# A helical minibinder against a DUF1569 protein

The starting design is an 80-residue helical minibinder that rests against a short, greasy helix and its neighbouring loops on a DUF1569 domain-containing protein from Flavobacteriaceae. All structures and binding effects here come from computation rather than measurement.

Target sequence: MDSQLYDIAYLIQFRDSLNANVSKSPVAWHLDHTLKVVNRIHNILRSSDPTVYEKRFSLARAFSFTFGYIPRGRAKSPAAVLPPKEIKTEDILSQLEEARENLSDLEKLDQNVNFVHPVFGQLNKKQTKRFLKIHTKHHLKIIRDILGKV

Starting binder: MSFELRLRRRNPREYRLFRRFYRFVKRVLASRDPSRYSDEALEFLAEVAEAFAGDPEAREFLVELLFNLLNERIDELIDQ

Co-folded model of the target and the binder:
Amino acid sequence: MDSQLYDIAYLIQFRDSLNANVSKSPVAWHLDHTLKVVNRIHNILRSSDPTVYEKRFSLARAFSFTFGYIPRGRAKSPAAVLPPKEIKTEDILSQLEEARENLSDLEKLDQNVNFVHPVFGQLNKKQTKRFLKIHTKHHLKIIRDILGKV
Amino acid sequence: MSFELRLRRRNPREYRLFRRFYRFVKRVLASRDPSRYSDEALEFLAEVAEAFAGDPEAREFLVELLFNLLNERIDELIDQ
């Protein structure tokens, strides 16, 4: 995740770039959304009860996590992680700093802190770290496609 | 031309594995206890990961197909 947060910081300079052939949303939307997901999921993990985690089989999780791929546009994002209509650079920077702190704090949490993903089911700490890497990678690729970069 | 037809032409071995994967997913999603397939799914995943190691487009297509079939199954259950 550290290299991905470095990439997010770099991409802020392109915040207003838009390519409707790739995404209906500008770069700023993807940056803000990605950071909201990181920070919201961390807060859920920190407040979770580790004793209720149960390892369950998920075919979707097994294949998606192994191949590091989440299909684009398959599920609506929860309202809590949707960016506002006006996205301020200062808010992206604030969320980025929060994400850096939260990723450091994440390493200290119990192995079985958990949250429930609507497609992948209940995820513990290790599975959540993998999900966040894949989710961030997904939006970074969309941003690179908007900018016409490989 | 659909991805399936392009895959069939360019890599018949991957295409045959893709067909086996499609049938396996349909069976798992039709099951009342999908967890009983966990060992078979892991074996299948290992085979697919190796066979498609140099073909990221095929890997992404497999995951796309899985999510499409999952969404179709969810829609069927909602309609009940």

The binder's helix 2 covers the target's Leu59 and Phe63, while helix 3 runs from the target's Phe57 to its Phe67. Helix 4 lies along the same target helix and continues to the loop carrying Tyr69, Pro71 and Arg74. Each trial introduces mutations into the parent, the best design so far, and is judged against it.

## The loops and the central helix

Trial 1. Is the binder mutation Ser35 to Asn an upgrade over the parent?

Prediction: No, it's a sideways move. Serine only grazes the target's Phe57, whereas asparagine hydrogen bonds to its backbone. Elsewhere, the binder's Phe67 loses contact with target Ala60. The new bond brings no evident net gain, and the parent stays.

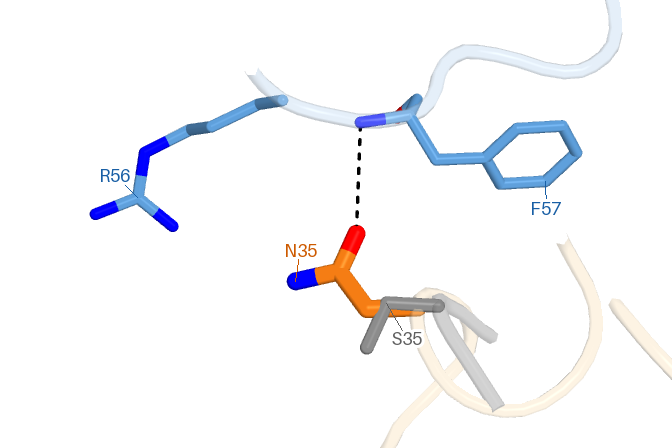
Ser35 to Asn beside target Arg56 and Phe57, with the old side chain gray, the new one orange and target residues blue. In every panel, a dashed line is a polar contact in that particular model; the description keeps to bonds found in a majority of the models.

Trial 2. Is binding lower or higher after the binder's Val63 to Gln?

Prediction: Much lower. Valine nestles among the target's Phe63, Ser64, Phe67, Tyr69 and Pro71, and with glutamine the complex cannot be modelled reliably. A longer, polar side chain probably fits poorly in this largely nonpolar hollow.

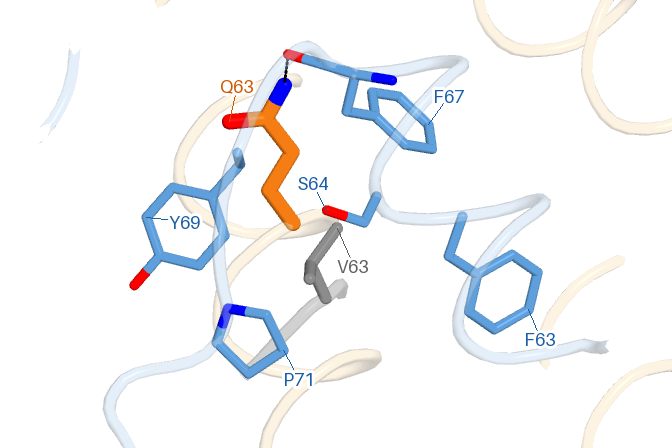
Val63 to Gln among target Phe63, Ser64, Phe67, Tyr69 and Pro71.

Trial 3. May I ask whether the binder's Asn68 to Asp is bad news for binding?

Prediction: No, neither good nor bad. A hydrogen bond to the target's Arg74 becomes a salt bridge, and the binder's Phe67 again leaves target Ala60. Charge pairs near water often earn little, which may apply here. The parent is unchanged.

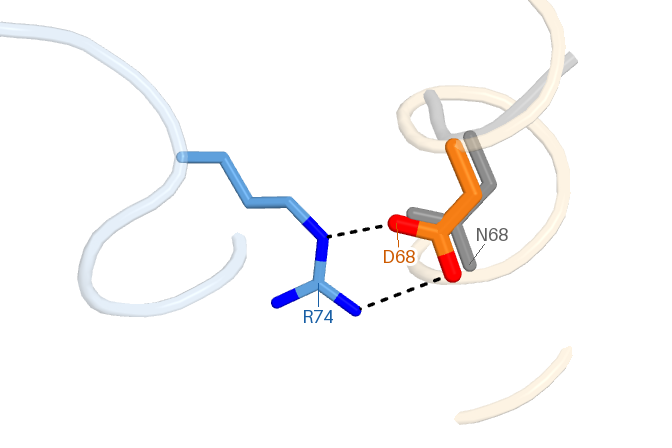
Asn68 to Asp beside target Arg74.

Trial 4. Is the binder's Leu66 to Gln favourable or unfavourable for binding?

Prediction: Unfavourable. Glutamine touches the same target residues as leucine: Leu59, Ala60 and Phe63. Nearby, binder Val25 gains target Phe63 and binder Val63 loses target Ser64. The likely cost is pressing a polar amide against a greasy surface, so touching the same partners is not enough.

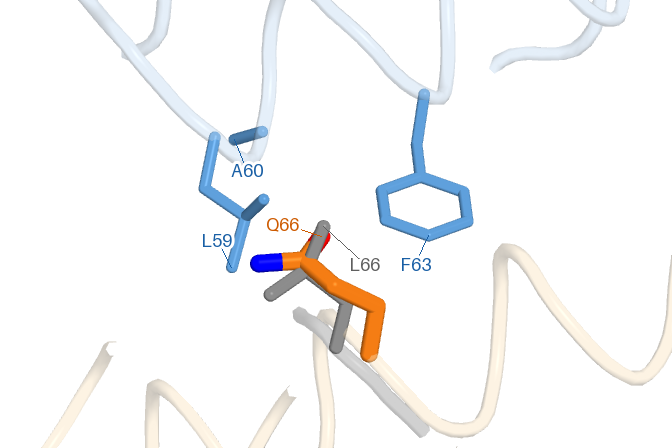
Leu66 to Gln against target Leu59, Ala60 and Phe63.

Trial 5. Suppose the binder carries Pro34 to Tyr. Does it bind more poorly?

Prediction: Yes, more poorly. Proline just brushes the target's Phe57. One might expect tyrosine to stack on that ring, but the variant has no dependable placement, so contacts cannot explain the loss.

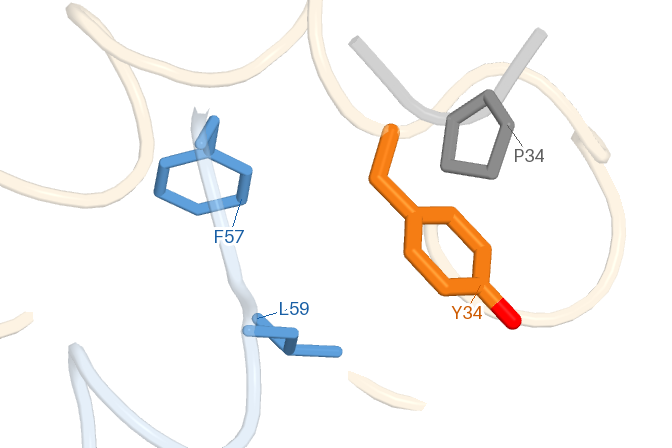
Pro34 to Tyr near target Phe57 and Leu59.

## The faces of the binder's helices

Trial 6. Is the binder's Leu70 to Phe an upgrade for binding?

Prediction: No, it's a steep downgrade. Leucine makes only glancing contact with the target's Ala60, and phenylalanine leaves the docking uncertain. The rigid ring may crowd the interface or the binder's own core; a light contact need not mean spare room.

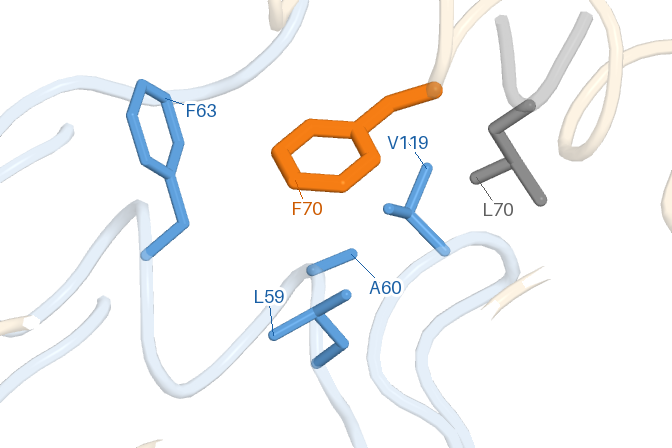
Leu70 to Phe near target Leu59, Ala60, Phe63 and Val119.

Trial 7. Is binding lower or higher with Leu45 to Trp, Arg59 to Val, Glu64 to Lys and Phe67 to Met in the binder?

Prediction: Far lower, with no trustworthy arrangement. In the parent, Leu45 rests on target Ala62, Phe63, Thr66 and Phe67, and Arg59 also leans on that last ring. Glu64 pairs with target Arg74, and the binder's Phe67 reaches target Pro71, Val119 and Phe120. Tryptophan could crowd its site and lysine could repel the arginine, but neither is tested alone.

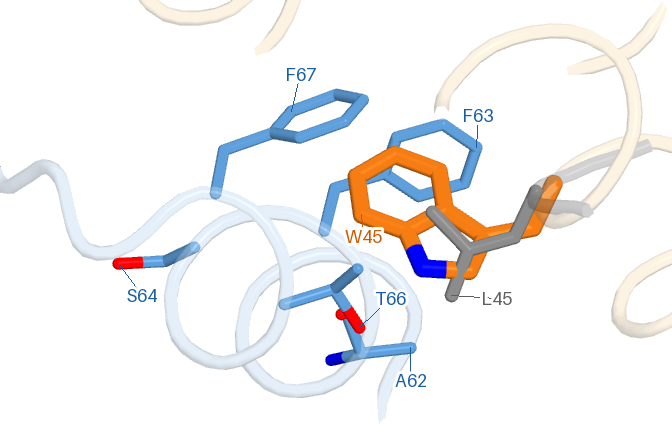
Leu45 to Trp, laid onto the parent's pose, with target Ala62, Phe63, Ser64, Thr66 and Phe67.

Trial 8. Are the binder mutations Pro34 to Gly, Glu60 to Asp, Leu66 to Lys and Asn68 to Gly bad news?

Prediction: Yes, very bad news. The original residues meet target Phe57, Tyr69, the Leu59 patch and Arg74, respectively, and the variant cannot be placed with confidence. Lysine brings charge to a nonpolar site and glycines tend to loosen helices, though the blame cannot be divided.

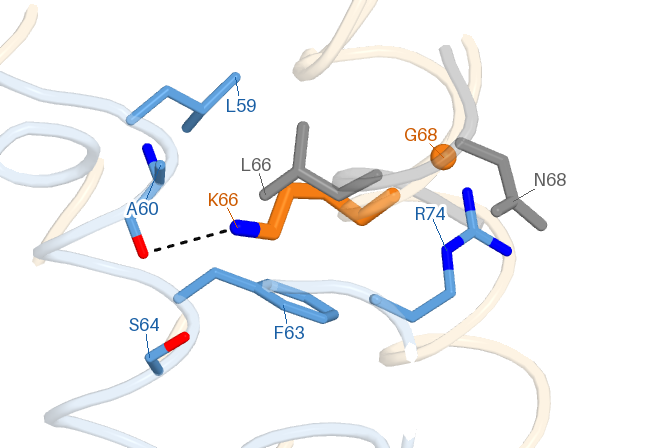
Leu66 to Lys and Asn68 to Gly with target Leu59, Ala60, Phe63, Ser64 and Arg74.

Trial 9. Are Val28 to Ala, Ala49 to Gly, Glu60 to Asp and Leu62 to Ile in the binder favourable or unfavourable together?

Prediction: Strongly unfavourable. Val28 covers target Leu59, Glu60 lies against target Tyr69, and Ala49 and Leu62 skim target Phe67. No convincing complex emerges afterwards. Three side chains shrink, so thinner packing is a plausible collective cause.

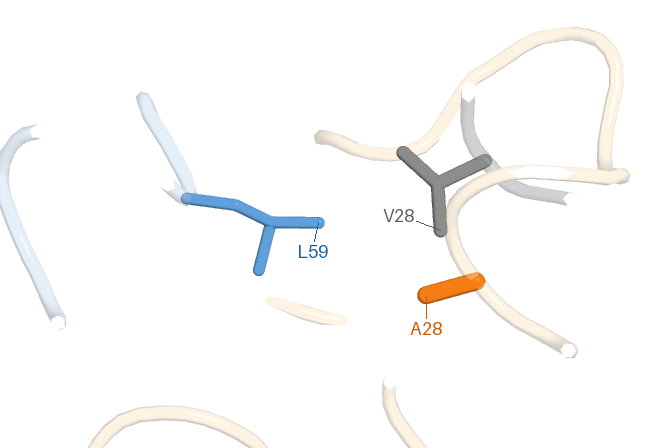
Val28 to Ala beside target Leu59.

Trial 10. Suppose the binder has Arg59 to Tyr. Is it a poorer binder?

Prediction: Yes, much poorer. Arginine lies against the target's Phe67, while the tyrosine variant finds no reliable position. Perhaps this spot needs a long, flexible side chain, or the positive charge itself matters.

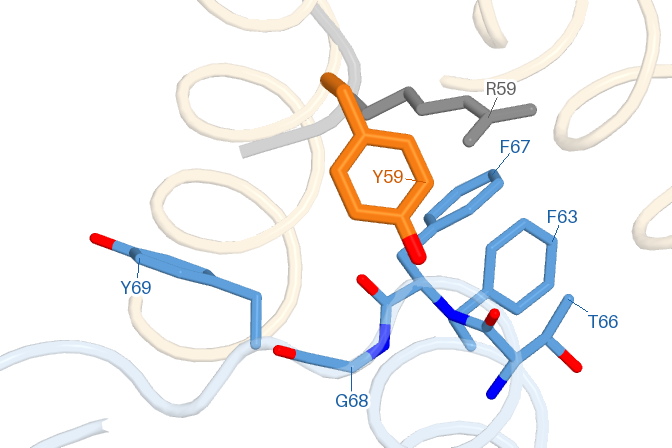
Arg59 to Tyr, laid onto the parent's pose, with target Phe63, Thr66, Phe67, Gly68 and Tyr69.

Trial 11. Is a binder with Phe21 to Tyr, Val28 to Met, Glu64 to Asp and Phe67 to Thr an upgrade?

Prediction: No, it's a large downgrade. The parent uses these positions to hold target Phe63, Leu59, Tyr69 and Pro71, among others, and the variant's fit is unresolved. Threonine offers less nonpolar surface than phenylalanine and aspartate less reach than glutamate, but any of the four could contribute. The starting design remains the parent.

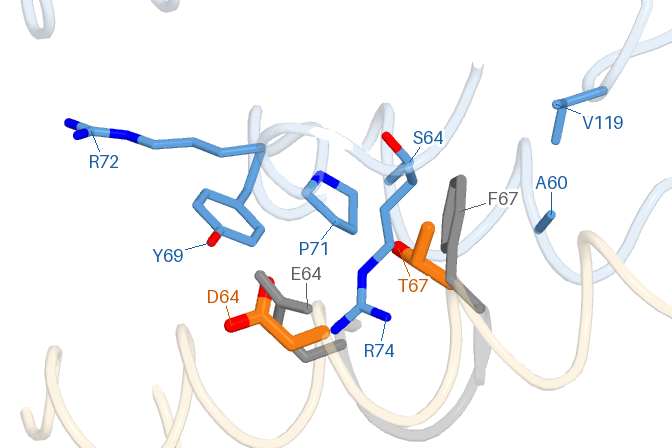
Phe67 to Thr and Glu64 to Asp, laid onto the parent's pose, with target Ala60, Ser64, Tyr69, Pro71, Arg72, Arg74 and Val119.

## The rim at target Phe57 and Arg74

Trial 12. Is binding lower or higher after the binder's Ser35 to Gln?

Prediction: Higher. Where serine scarcely reaches the target, glutamine hydrogen bonds to the backbone of Phe57 and packs against both Arg56 and Phe57. Binder Val48 also gains target Phe63, while binder Phe67 loses target Ala60. Asparagine makes a backbone bond too, without benefit, so glutamine's extra length and packing probably make the difference. This design becomes the parent.

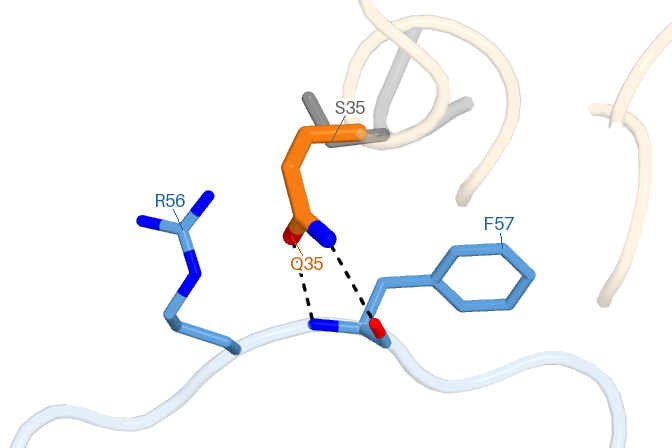
Ser35 to Gln beside target Arg56 and Phe57.

Trial 13. Might the binder's Asn68 to Ala be bad news for binding?

Prediction: No, it's good news. Alanine gives up the hydrogen bond to target Arg74 and makes no lasting target contact. The binder's Glu64 also loses its salt bridge to Arg74, and its Val48 leaves target Phe63. The contacts do not explain the gain. Alanine favours helices more than asparagine or aspartate does, so it may steady helix 4. The parent now carries Gln35 and Ala68.

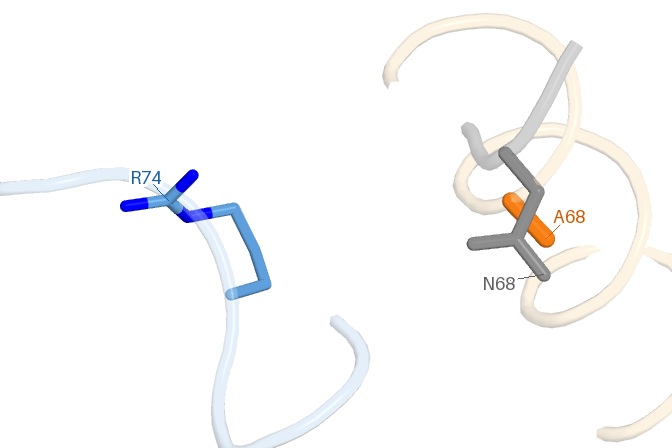
Asn68 to Ala near target Arg74.

## Helix 4 and its neighbours

Trial 14. Is the binder's Leu66 to Ile favourable or unfavourable?

Prediction: Neither; it looks neutral. Isoleucine keeps leucine's contacts with target Leu59, Ala60 and Phe63. Recall the glutamine here: the site seems to care more about nonpolar character than about branching. The parent keeps leucine.

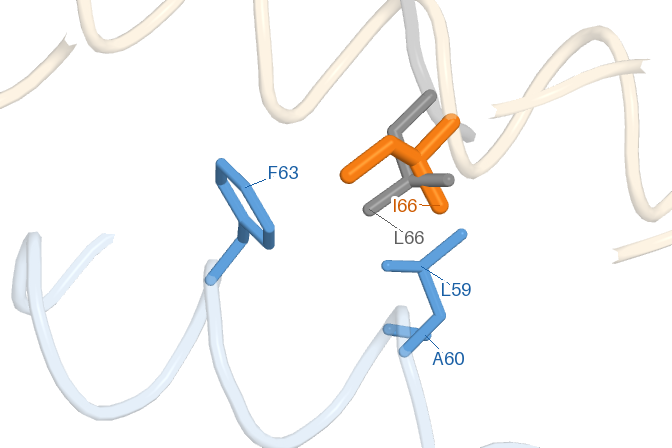
Leu66 to Ile against target Leu59, Ala60 and Phe63.

Trial 15. Suppose the binder has Val48 to Leu, Glu60 to Asp, Glu64 to Phe and Leu66 to Ile. Does it bind more poorly?

Prediction: Yes, far more poorly. The binder shifts on the target. Position 48 nearly leaves target Phe67, positions 60 and 64 both release target Tyr69, and position 66 keeps only target Phe63. New contacts from the binder's Leu62 and Phe67 evidently do not compensate. Ile66 is tolerated alone, which points to the other mutations or their combination.

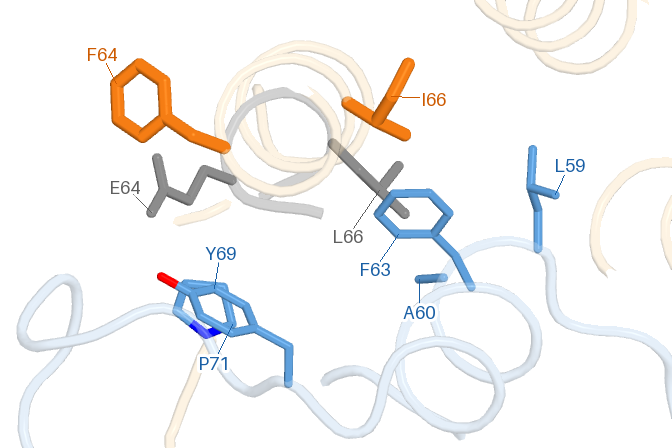
Leu66 to Ile and Glu64 to Phe with target Leu59, Ala60, Phe63, Tyr69 and Pro71.

Trial 16. Is the binder upgraded by Arg59 to Trp, Val63 to Leu, Glu64 to Leu and Asn71 to Trp?

Prediction: No, it's severely downgraded, and its placement is doubtful. The parent's first three residues line target Phe67, Tyr69 and Pro71, while Asn71 just reaches target Arg74. Added bulk may overfill this surface, and leucine cannot make Glu64's side-chain hydrogen bond to Tyr69. No single cause is isolated.

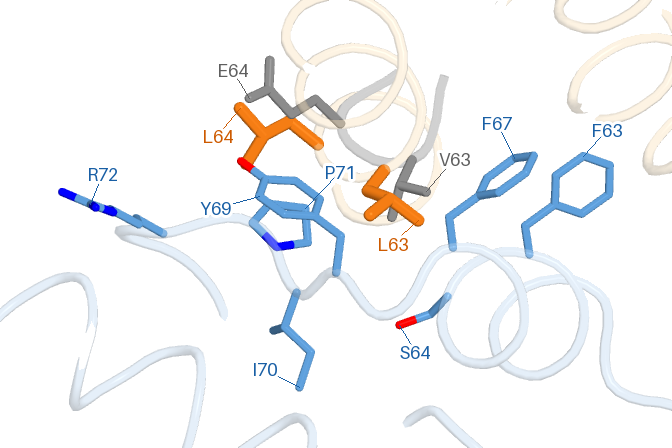
Val63 to Leu and Glu64 to Leu, laid onto the parent's pose, with target Phe63, Ser64, Phe67, Tyr69, Ile70, Pro71 and Arg72.

Trial 17. Is binding lower or higher with Pro12 to Ala, Tyr15 to Ser, Pro34 to Glu and Leu66 to Ile in the binder?

Prediction: Higher. Positions 12 and 15 have no stable target contact before or after. Unlike the lightly touching proline, Glu34 packs against target Phe57 and hydrogen bonds to the backbone of target Leu59. Ile66 retains target Ala60 and Phe63 but loses Leu59. Glu34 is an appealing explanation, yet it is never tested alone, and the mutations in helix 2 could act through the fold. All four are kept.

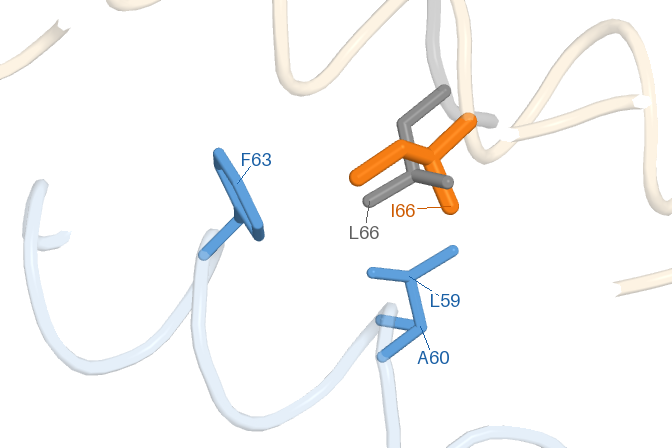
Leu66 to Ile with target Leu59, Ala60 and Phe63.

## What this target wants

The best design overall comes from trial 17 and carries Ala12, Ser15, Glu34, Gln35, Ile66 and Ala68. Its predicted binding is far better than the starting design's, and its interface is modelled with confidence.

Final binder: MSFELRLRRRNARESRLFRRFYRFVKRVLASRDEQRYSDEALEFLAEVAEAFAGDPEAREFLVELIFALLNERIDELIDQ

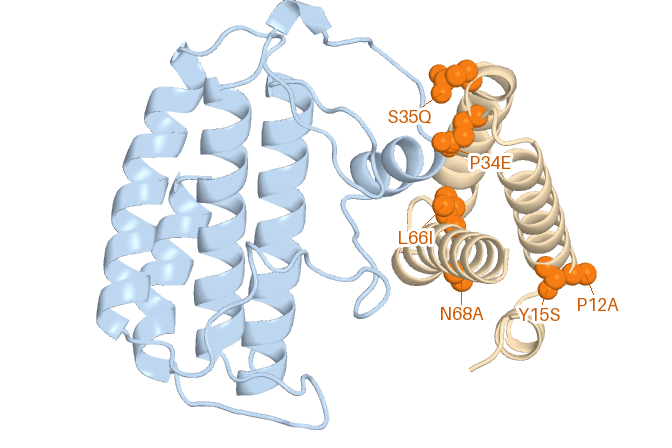
The final complex, with the target pale blue, the binder pale orange and side chains that differ from the start as orange spheres.

The predictions favour a closely fitted nonpolar centre. The binder's Phe21, Val25, Val28, Leu45 and Val48 cover the target helix, with compact valine at 63 and leucine or isoleucine at 66. The binder's Phe67 extends that surface to target Pro71, Val119 and Phe120.

At the rim, they favour long polar side chains that both pack and hydrogen bond: Gln35 at target Phe57 and, less certainly, Glu34 beside it and Glu64 at target Tyr69. At binder position 68, small, helix-forming alanine is preferred to a polar partner for target Arg74.

They argue against glutamine at binder positions 63 and 66, and against the aromatic replacements tried singly at 34, 59 and 70. Keeping the binder's Arg59 and Leu70 is the safer course, as is leaving the central fit intact rather than reshaping several of its contacts at once.